Side-chain replacements in an antibody Fv against a HicB family antitoxin

The target was a HicB family antitoxin from an Actinomycetes toxin-antitoxin system, or possibly one domain of it: MDLQPYLSRIAADLDRVTALADESTRETSRRVAVALEPGLRLAMTELLADTAAELSARLGGTVIAVQMDGQQPDFLVTETQPAEPVAPPEPTLVLDESDDGTARVTVRLPDGLKRRAETLAGQAQQSLNTWIVQAVRRATEPDQPRQTRTTGRRLTGWA

The starting binder was an antibody Fv: VH: QVQLVQSGAEVKKPGASVKVSCKAFGYTFTDDIMHWVRQAPGQGLEWVGWINPNSGTTRYAQKFQGRVTMTRDTSISTAYMELSRLRSDDTAVYYCARGSRQSGGALDSWGQGTMVTVSS VL: DIQMTQSPSSVSASVGDRVTIACQASQYIIIRLNWYQQRPGKAPQLLIYAANNLQSGVPSRFSGSGSGTDFTLTINSLQPEDFATYYCQQYLSNPLTFGGGTKLEIK

Backbone model:
């Protein structure tokens, strides 16, 4: 999912609102829009994550998670089949905290840990969310792996 | 229809000054910033500065600071650019261009250009 | 100051071709980029403002794309009048700066 059109629209709207201001004010507003972009991306990703969580709760048999591909959020959609007689283990996505800040998704990470995970995901030619899912799967499935049916898409990210 | 009409070509010696005029038609002169852009022969575009015709406030590129003066006469809708202590590398076509507020300051109307030649 | 780097510096193409011209800003400008066309012996003319907005009267075969630091001007189905020099220009902050230009020549 490409966030750039939304960021560009906000920048254009700011230029329109300040169109009759003096040039110093207009230049400042343009620079403020640049400075705000990381925060806007984060807020949008958190909104998408909150939306995915609400939809997952309403759908019942479907989990929608937001994953990051670089700076672009994407959705991973997973369907749960009726459980066999053996209950699956509850996954806990708990990552080491290392830095300030937190991304808001179904999982919250310190900013420094997120950056390291992004680097490792890039080295493995994976999206951040794919890498995180694999790391959690290995940590949570030691001796008796339970098969959770995955139907191809899972949506994860920060807004 | 917006039109910017500039003064004619000038030939100057090194050390002299030149004053180029730009008369605006077809819009409210004080509503939009007037820019000055130059182009040396066979070269690209170089921003010189701008003037706000309403307030008289100016901003100049640093390489021209101290040598360029931009003024205007709102009674005749005319902007001026004066460049002093001319050098041979000031030889260029000098354009005025309107920075439209509605397009974020894009230079949507250009004068025909004024050739300034500096030679000994 | 924000430096604008255009590539290529020149390109040869035929009528009917599709051409792309790249522009890169030395820092983040989001959408604060304009494109100008300059025919030989003429003043520049505005083609595109704010990265992708087509100026009134400009043919729809021209389009702009990109954001942040990397921008592209695309000309679909070249016409004889399109053989000119093209400049990008940032307007995030003063001083305003232009790319070095891309000369589009008939093959």
């Amino acid at each position: 999912m490409d966030l750039q059109p939304y960021l560009s629209r906000i920048a254009a709207d700011l230029d329109r609102v300040t169109a009759l201001a003096d040039e110093s004010t207009r230049e400042t507003s343009r620079r403020v829009a640049v400075a705000l972009e990381p925060g806007l991306r984060l807020a949008m990703t958190e909104l998408l994550a909150d939306t995915a969580a609400e939809l997952s709760a309403r759908l019942g048999g479907t989990v929608i998670a937001v994953q990051m591909d670089g700076q672009q959020p994407d959705f991973l959609v997973t369907e749960t089949q009726p459980a066999e007689p053996v209950a699956p283990p509850e996954p806990t996505l708990v990552l080491d905290e290392s830095d300030d800040g937190t991304a808001r998704v179904t999982v919250r990470l310190p900013d420094g840990l997120k950056r390291r995970a992004e680097t490792l995901a890039g080295q493995a030619q994976q999206s951040l969310n794919t890498w995180i899912v694999q790391a959690v799967r290995r940590a949570t499935e030691p001796d008796q792996p339970r098969q959770t049916r995955t139907t191809g898409r899972r949506l994860t990210g920060w807004a | 229809q917006v039109q910017l009409v500039q003064s004619g070509a000038e030939v100057k010696k090194p050390g002299a000054s030149v004053k180029v005029s730009c008369k605006a038609f077809g819009y409210t002169f004080t509503d939009d910033i007037m820019h000055w852009v130059r182009q040396a022969p066979g070269q690209g575009l170089e921003w010189v500065g701008w003037i706000n015709p309403n307030s008289g406030t100016t901003r100049y590129a640093q390489k021209f600071q101290g040598r360029v003066t931009m003024t205007r006469d709102t009674s005749i809708s005319t902007a001026y650019m004066e460049l002093s202590r001319l050098r041979s590398d000031d030889t260029a076509v000098y354009y005025c261009a309107r920075g439209s507020r509605q397009s974020g300051g894009a230079l949507d109307s250009w004068g025909q250009g004024t050739m300034v030649t500096v030679s000994s | 100051d924000i430096q604008m780097t255009q590539s290529p510096s020149s390109v040869s193409a035929s009528v009917g071709d599709r051409v792309t011209i790249a522009c890169q800003a030395s820092q983040y400008i989001i959408i604060r980029l304009n494109w100008y066309q300059q025919r030989p012996g003429k003043a520049p003319q505005l083609l595109i403002y704010a990265a992708n907005n087509l100026q009134s009267g400009v043919p729809s075969r021209f389009s702009g794309s990109g954001s942040g630091t990397d921008f592209t001007l695309t000309i679909n189905s070249l016409q004889p009048e399109d053989f000119a020099t093209y400049y990008c220009q940032q307007y995030l902050s003063n001083p305003l700066t232009f790319g070095g230009g891309t000369k589009l020549e008939i093959k």

Numbering runs sequentially along each chain shown, and binder residues are labelled heavy or light. All structures and effects on binding were a prediction model's informed guesses, not measurements.

The site was mostly helical. The light chain lay against target Gln4 to Asp15 and Glu27 to Glu37, where alanines and Val34 offered a nonpolar patch beside Arg30 and Arg31. The heavy chain met the target loop at Ala19 and Leu20, along with the acidic Glu23 and Glu27. Each round began from the best design so far, initially this Fv.

1. Light Ser93→His, in CDR-L3, was predicted to be strongly unfavorable for binding. Serine had rested against target Glu27, whereas the histidine variant could not be placed on the target with confidence. A ring may have been too bulky here, and serine stayed.

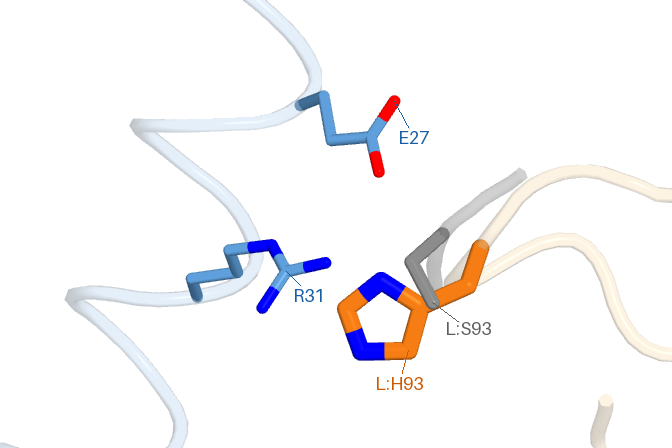
Light Ser93→His is shown near target Glu27 and Arg31, with the old side chain gray, the new one orange and target residues blue. The close-ups each come from a single predicted structure, whose polar contacts are dashed; some don't hold up in repeat predictions, and the text doesn't count them.

2. Light Tyr28→Trp, in CDR-L1, was expected to render the binder far less potent than the best design so far. Tyrosine had leaned on target Glu37, and tryptophan gave no reliable complex. The larger ring or the missing hydroxyl could have been responsible. Tyrosine was kept.

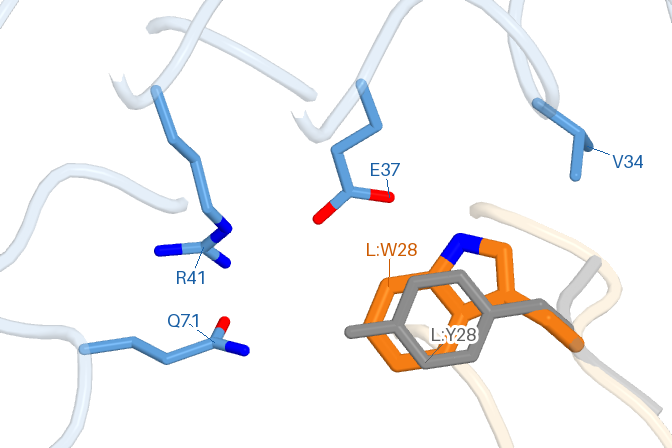
Light Tyr28→Trp is overlaid on the earlier pose, near target Val34, Glu37, Arg41 and Gln71.

3. Predicted affinity following light Leu92→Val, in CDR-L3, turned out lower. Leucine had touched target Arg30, Arg31 and Val34, while its backbone hydrogen-bonded to Arg30. The variant's placement was uncertain, but valine is shorter and branches closer to the backbone, so it plausibly could not cover the same surface. Leucine remained.

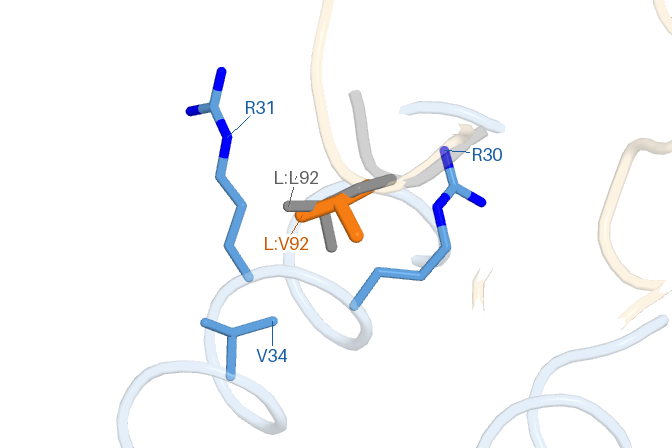
Light Leu92→Val is shown with target Arg30, Arg31 and Val34.

4. Light Leu92→Asp was computed to be highly unfavorable, and no dependable binding arrangement emerged. Although two target arginines were close, leucine had probably been using their hydrocarbon stems together with target Val34. A short, charged side chain would suit that surface poorly. The replacement was dropped.

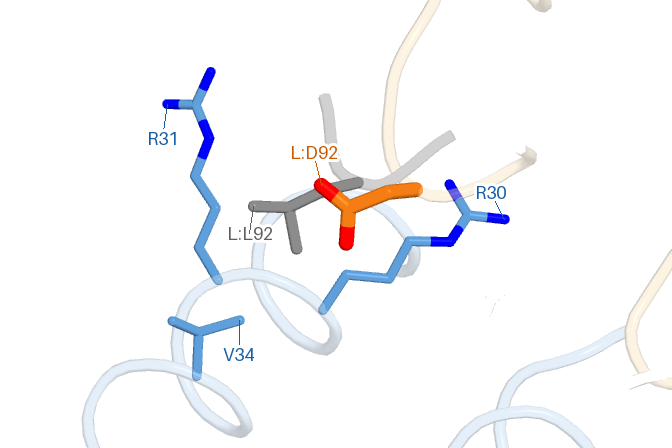
Light Leu92→Asp is shown with target Arg30, Arg31 and Val34.

5. Heavy Arg101→Glu, in CDR-H3, was predicted to leave the binder much less potent. Arginine had lain against target Ala19 and Leu20 and hydrogen-bonded to the Leu20 backbone, despite the like charge of target Arg26 nearby. The glutamate variant found no clear position. Glutamate cannot donate that hydrogen bond, and the loop contacts may have mattered more than relieving the repulsion. Arginine stayed.

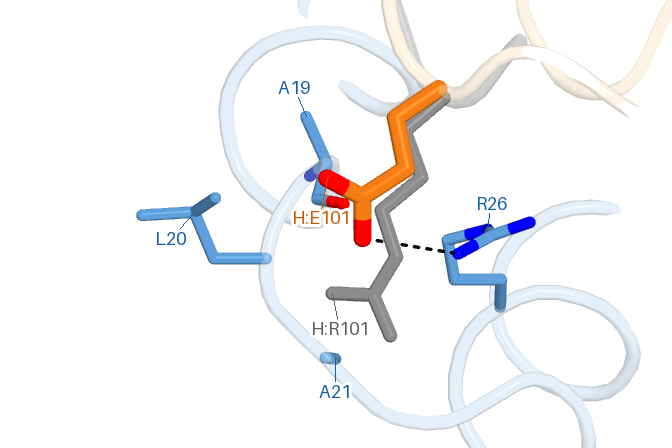
Heavy Arg101→Glu appears beside target Ala19, Leu20, Ala21 and Arg26.

6. Modelled affinity following heavy Trp50→Tyr, in CDR-H2, turned out higher. Both rings packed against target Glu23, so the contacts did not explain the gain. A smaller aromatic with a polar tip may simply have sat more comfortably beside the carboxylate. Heavy Tyr50 was carried forward.

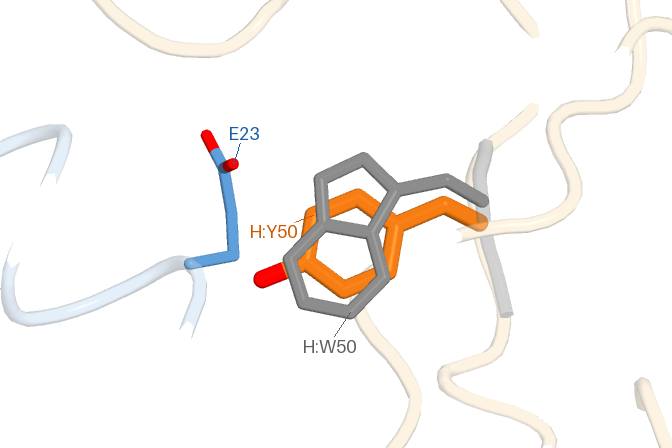
Heavy Trp50→Tyr appears beside target Glu23.

7. Heavy Ile33→Tyr, in CDR-H1, was predicted to be favorable. Tyrosine preserved isoleucine's contact with target Glu23 and added a hydrogen bond to that residue's backbone, which a hydrocarbon side chain cannot make. Light Asn94 also gained packing against target Glu27. The new bond probably helped seat the Fv on this helix, and heavy Tyr33 joined the best design so far.

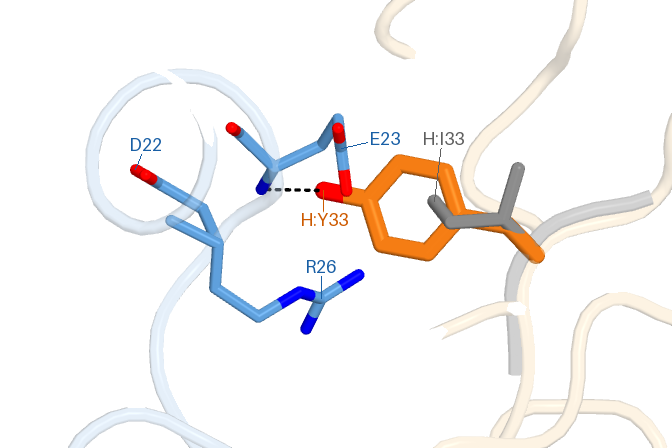
Heavy Ile33→Tyr is drawn with target Asp22, Glu23 and Arg26.

8. Light Tyr91→Trp, in CDR-L3, was expected to make the binder far less potent. Tyrosine had held target Arg30 through packing and a hydrogen bond from its own backbone. Tryptophan yielded no trustworthy complex, perhaps because its wider ring could not fit without shifting that backbone. Tyrosine was retained.

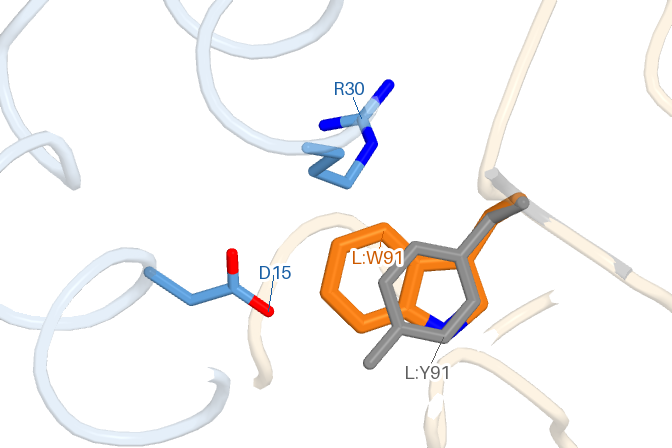
Light Tyr91→Trp is overlaid on the earlier pose, near target Asp15 and Arg30.

9. Computed affinity following light Ile31→Trp, light Arg32→Asp and light Leu92→Trp together turned out much lower. In CDR-L1, light Ile31 had covered target Ser8, Ala11 and Ala12. Light Arg32 had formed a salt bridge with target Asp15, bonded to the Ala11 backbone and touched Arg30, while light Leu92 had engaged target Arg30 and Val34. The variant could not be positioned reliably. Two large rings may have crowded the helices, and aspartate may have repelled target Asp15, but the effects could not be separated. None was kept.

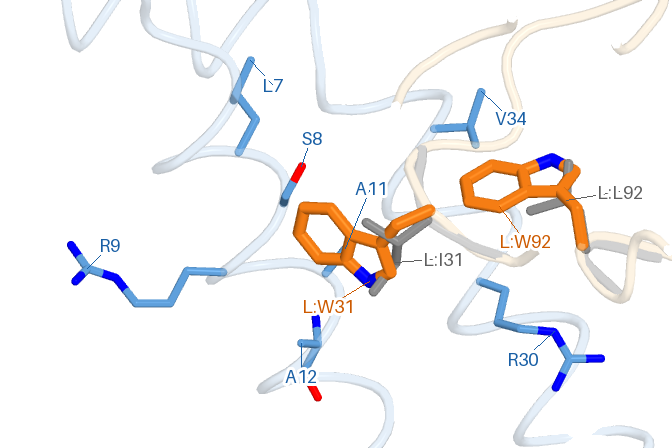
Light Leu92→Trp and light Ile31→Trp are overlaid on the earlier pose, near target residues including Ser8, Ala11, Ala12, Arg30 and Val34.

10. Heavy Arg101→Leu, light Tyr91→Gln and light Asn94→Tyr were jointly predicted to be very unfavorable. The original residues had contacted target Leu20, Arg30 and Glu27, respectively, with light Asn94 in CDR-L3 hydrogen-bonding through both side chain and backbone. The new complex was too uncertain to interpret. Losing the ring against target Arg30 or the arginine at the target loop may have hurt, though no single replacement could be blamed. The set was discarded.

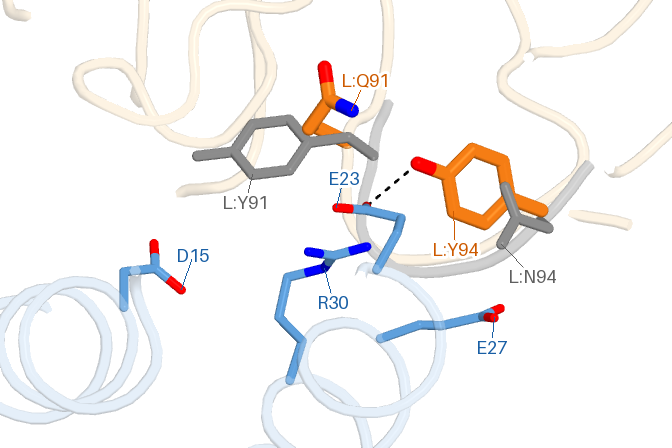
Light Asn94→Tyr and light Tyr91→Gln are drawn with target Asp15, Glu23, Glu27 and Arg30.

11. Light Ile30→Leu, light Arg32→Tyr and light Asn94→Tyr were expected to render the binder more potent than the best design so far. In CDR-L1, light Leu30 kept isoleucine's contacts with target Ala11, Ala33 and Val34. Light Tyr32 gave up the salt bridge to target Asp15 and the bond to the Ala11 backbone, but lay against Val34 as well as Arg30. Light Tyr94 kept the packing and backbone bond to target Glu27, while its side chain now touched and hydrogen-bonded to Glu23. Elsewhere, heavy Tyr33 reached target Asp22, and a hydrogen bond to target Gln4 passed from light Tyr28 to light Ser67 in the framework. Broader aromatic packing may have outweighed the lost bonds, but the credit belonged to the group, and all three were carried forward. Light Tyr94, also present in round 10, was evidently acceptable in this company.

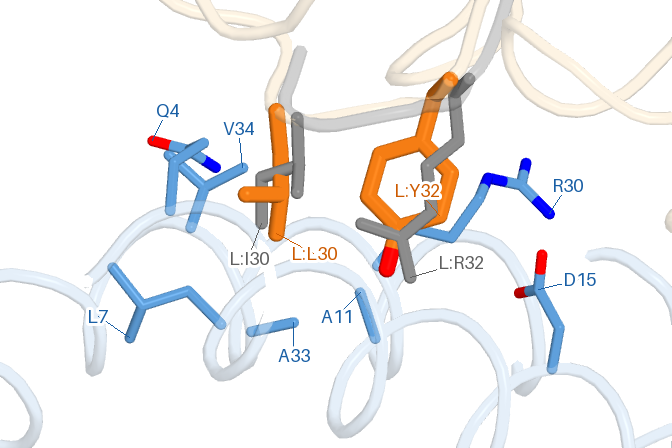
Light Ile30→Leu and light Arg32→Tyr appear among target residues including Ala11, Asp15, Arg30, Ala33 and Val34.

12. Predicted affinity following heavy Gly104→His, in CDR-H3, turned out essentially unchanged. Glycine had only grazed target Arg26 and Arg30, whereas histidine met target Ala12 and Asp15 and hydrogen-bonded to the latter. Meanwhile, heavy Arg101 lost its bonds to the backbone of target Leu20 and Ala21. Gain and loss may have cancelled, and glycine stayed.

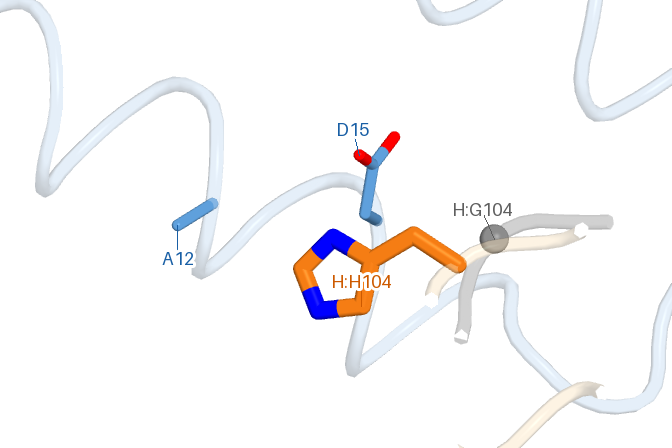
Heavy Gly104→His is shown with target Ala12 and Asp15.

13. Light Leu92→Glu was modelled as strongly unfavorable. Leucine had still been resting on target Arg30, Arg31 and Val34, and glutamate left the binding arrangement unresolved. Since the longer acid fared poorly, as aspartate had, this position appeared to need nonpolar character as well as reach. Leucine was kept.

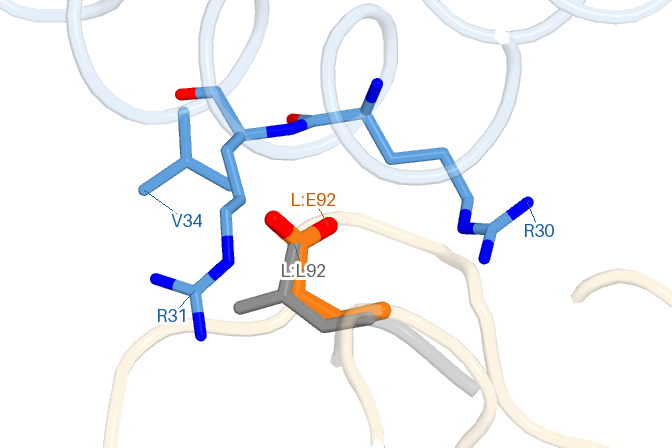
Light Leu92→Glu is overlaid on the earlier pose, near target Arg30, Arg31 and Val34.

14. Heavy Tyr50→Trp, light Tyr32→Phe and light Tyr94→Ile were predicted to render the binder far less potent. Heavy Trp50 still met target Glu23, and light Phe32 kept target Arg30 but exchanged Val34 for Ala33. Light Ile94 lost tyrosine's hydrogen bonds and its contact with target Glu23, and only brushed Glu27. The salt bridge from heavy Arg59 to target Glu27 also disappeared, as did the contact between heavy Tyr33 and target Asp22. A looser hold on this acidic stretch was a likely cause, though each replacement's share was unknown. All three tyrosines stayed.

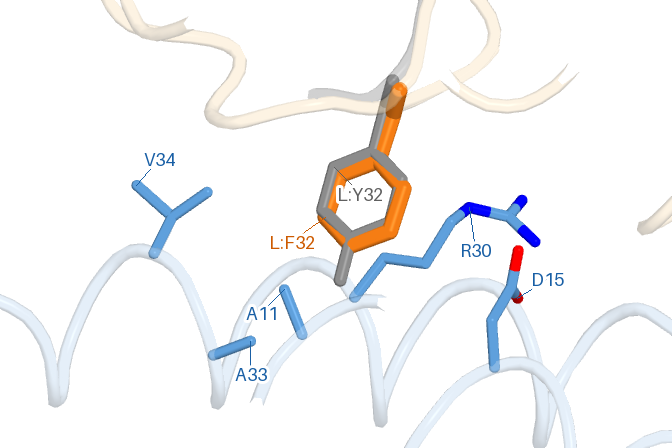
Light Tyr32→Phe is drawn with target Ala11, Asp15, Arg30, Ala33 and Val34.

The best design overall came from round 11 and carried heavy Ile33→Tyr and Trp50→Tyr with light Ile30→Leu, Arg32→Tyr and Asn94→Tyr. It was predicted to bind far better than the start, with moderate confidence in the modelled interface.

Its sequence was: VH: QVQLVQSGAEVKKPGASVKVSCKAFGYTFTDDYMHWVRQAPGQGLEWVGYINPNSGTTRYAQKFQGRVTMTRDTSISTAYMELSRLRSDDTAVYYCARGSRQSGGALDSWGQGTMVTVSS VL: DIQMTQSPSSVSASVGDRVTIACQASQYILIYLNWYQQRPGKAPQLLIYAANNLQSGVPSRFSGSGSGTDFTLTINSLQPEDFATYYCQQYLSYPLTFGGGTKLEIK

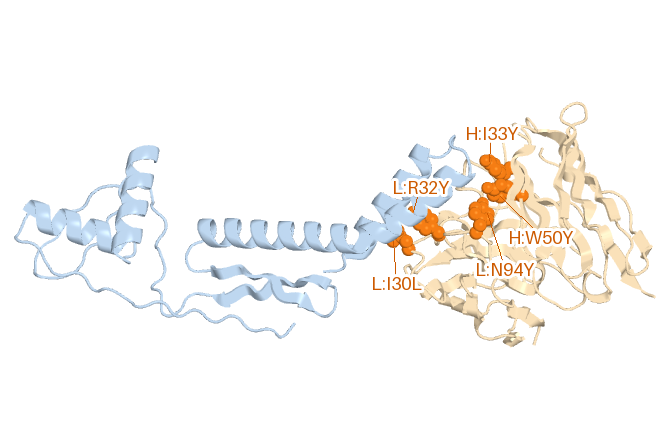
The whole final complex is shown with the target pale blue, the binder pale orange and side chains that differ from the start as orange spheres.

Along the target's acidic stretch, the predictions favored side chains able both to pack and to hydrogen-bond. Tyrosines at heavy 33, heavy 50 and light 94 gathered around target Glu23, while heavy Arg59 paired with target Glu27. Only the two heavy-chain tyrosines were supported by single replacements. At the adjoining target loop, the preference was for heavy Arg101, a long donor that reached the backbone.

Around target Ala11, Arg30 and Val34, the predictions favored medium-sized aliphatic residues at light 30, 31 and 92 and tyrosines at light 28, 32 and 91, with a small polar serine at light 93. They argued against tryptophan at light 28 or 91, histidine at light 93 and shortening light 92 to valine. They also disfavored acids at light 92 and heavy 101, so a nearby target arginine was not sufficient reason to add a negative charge.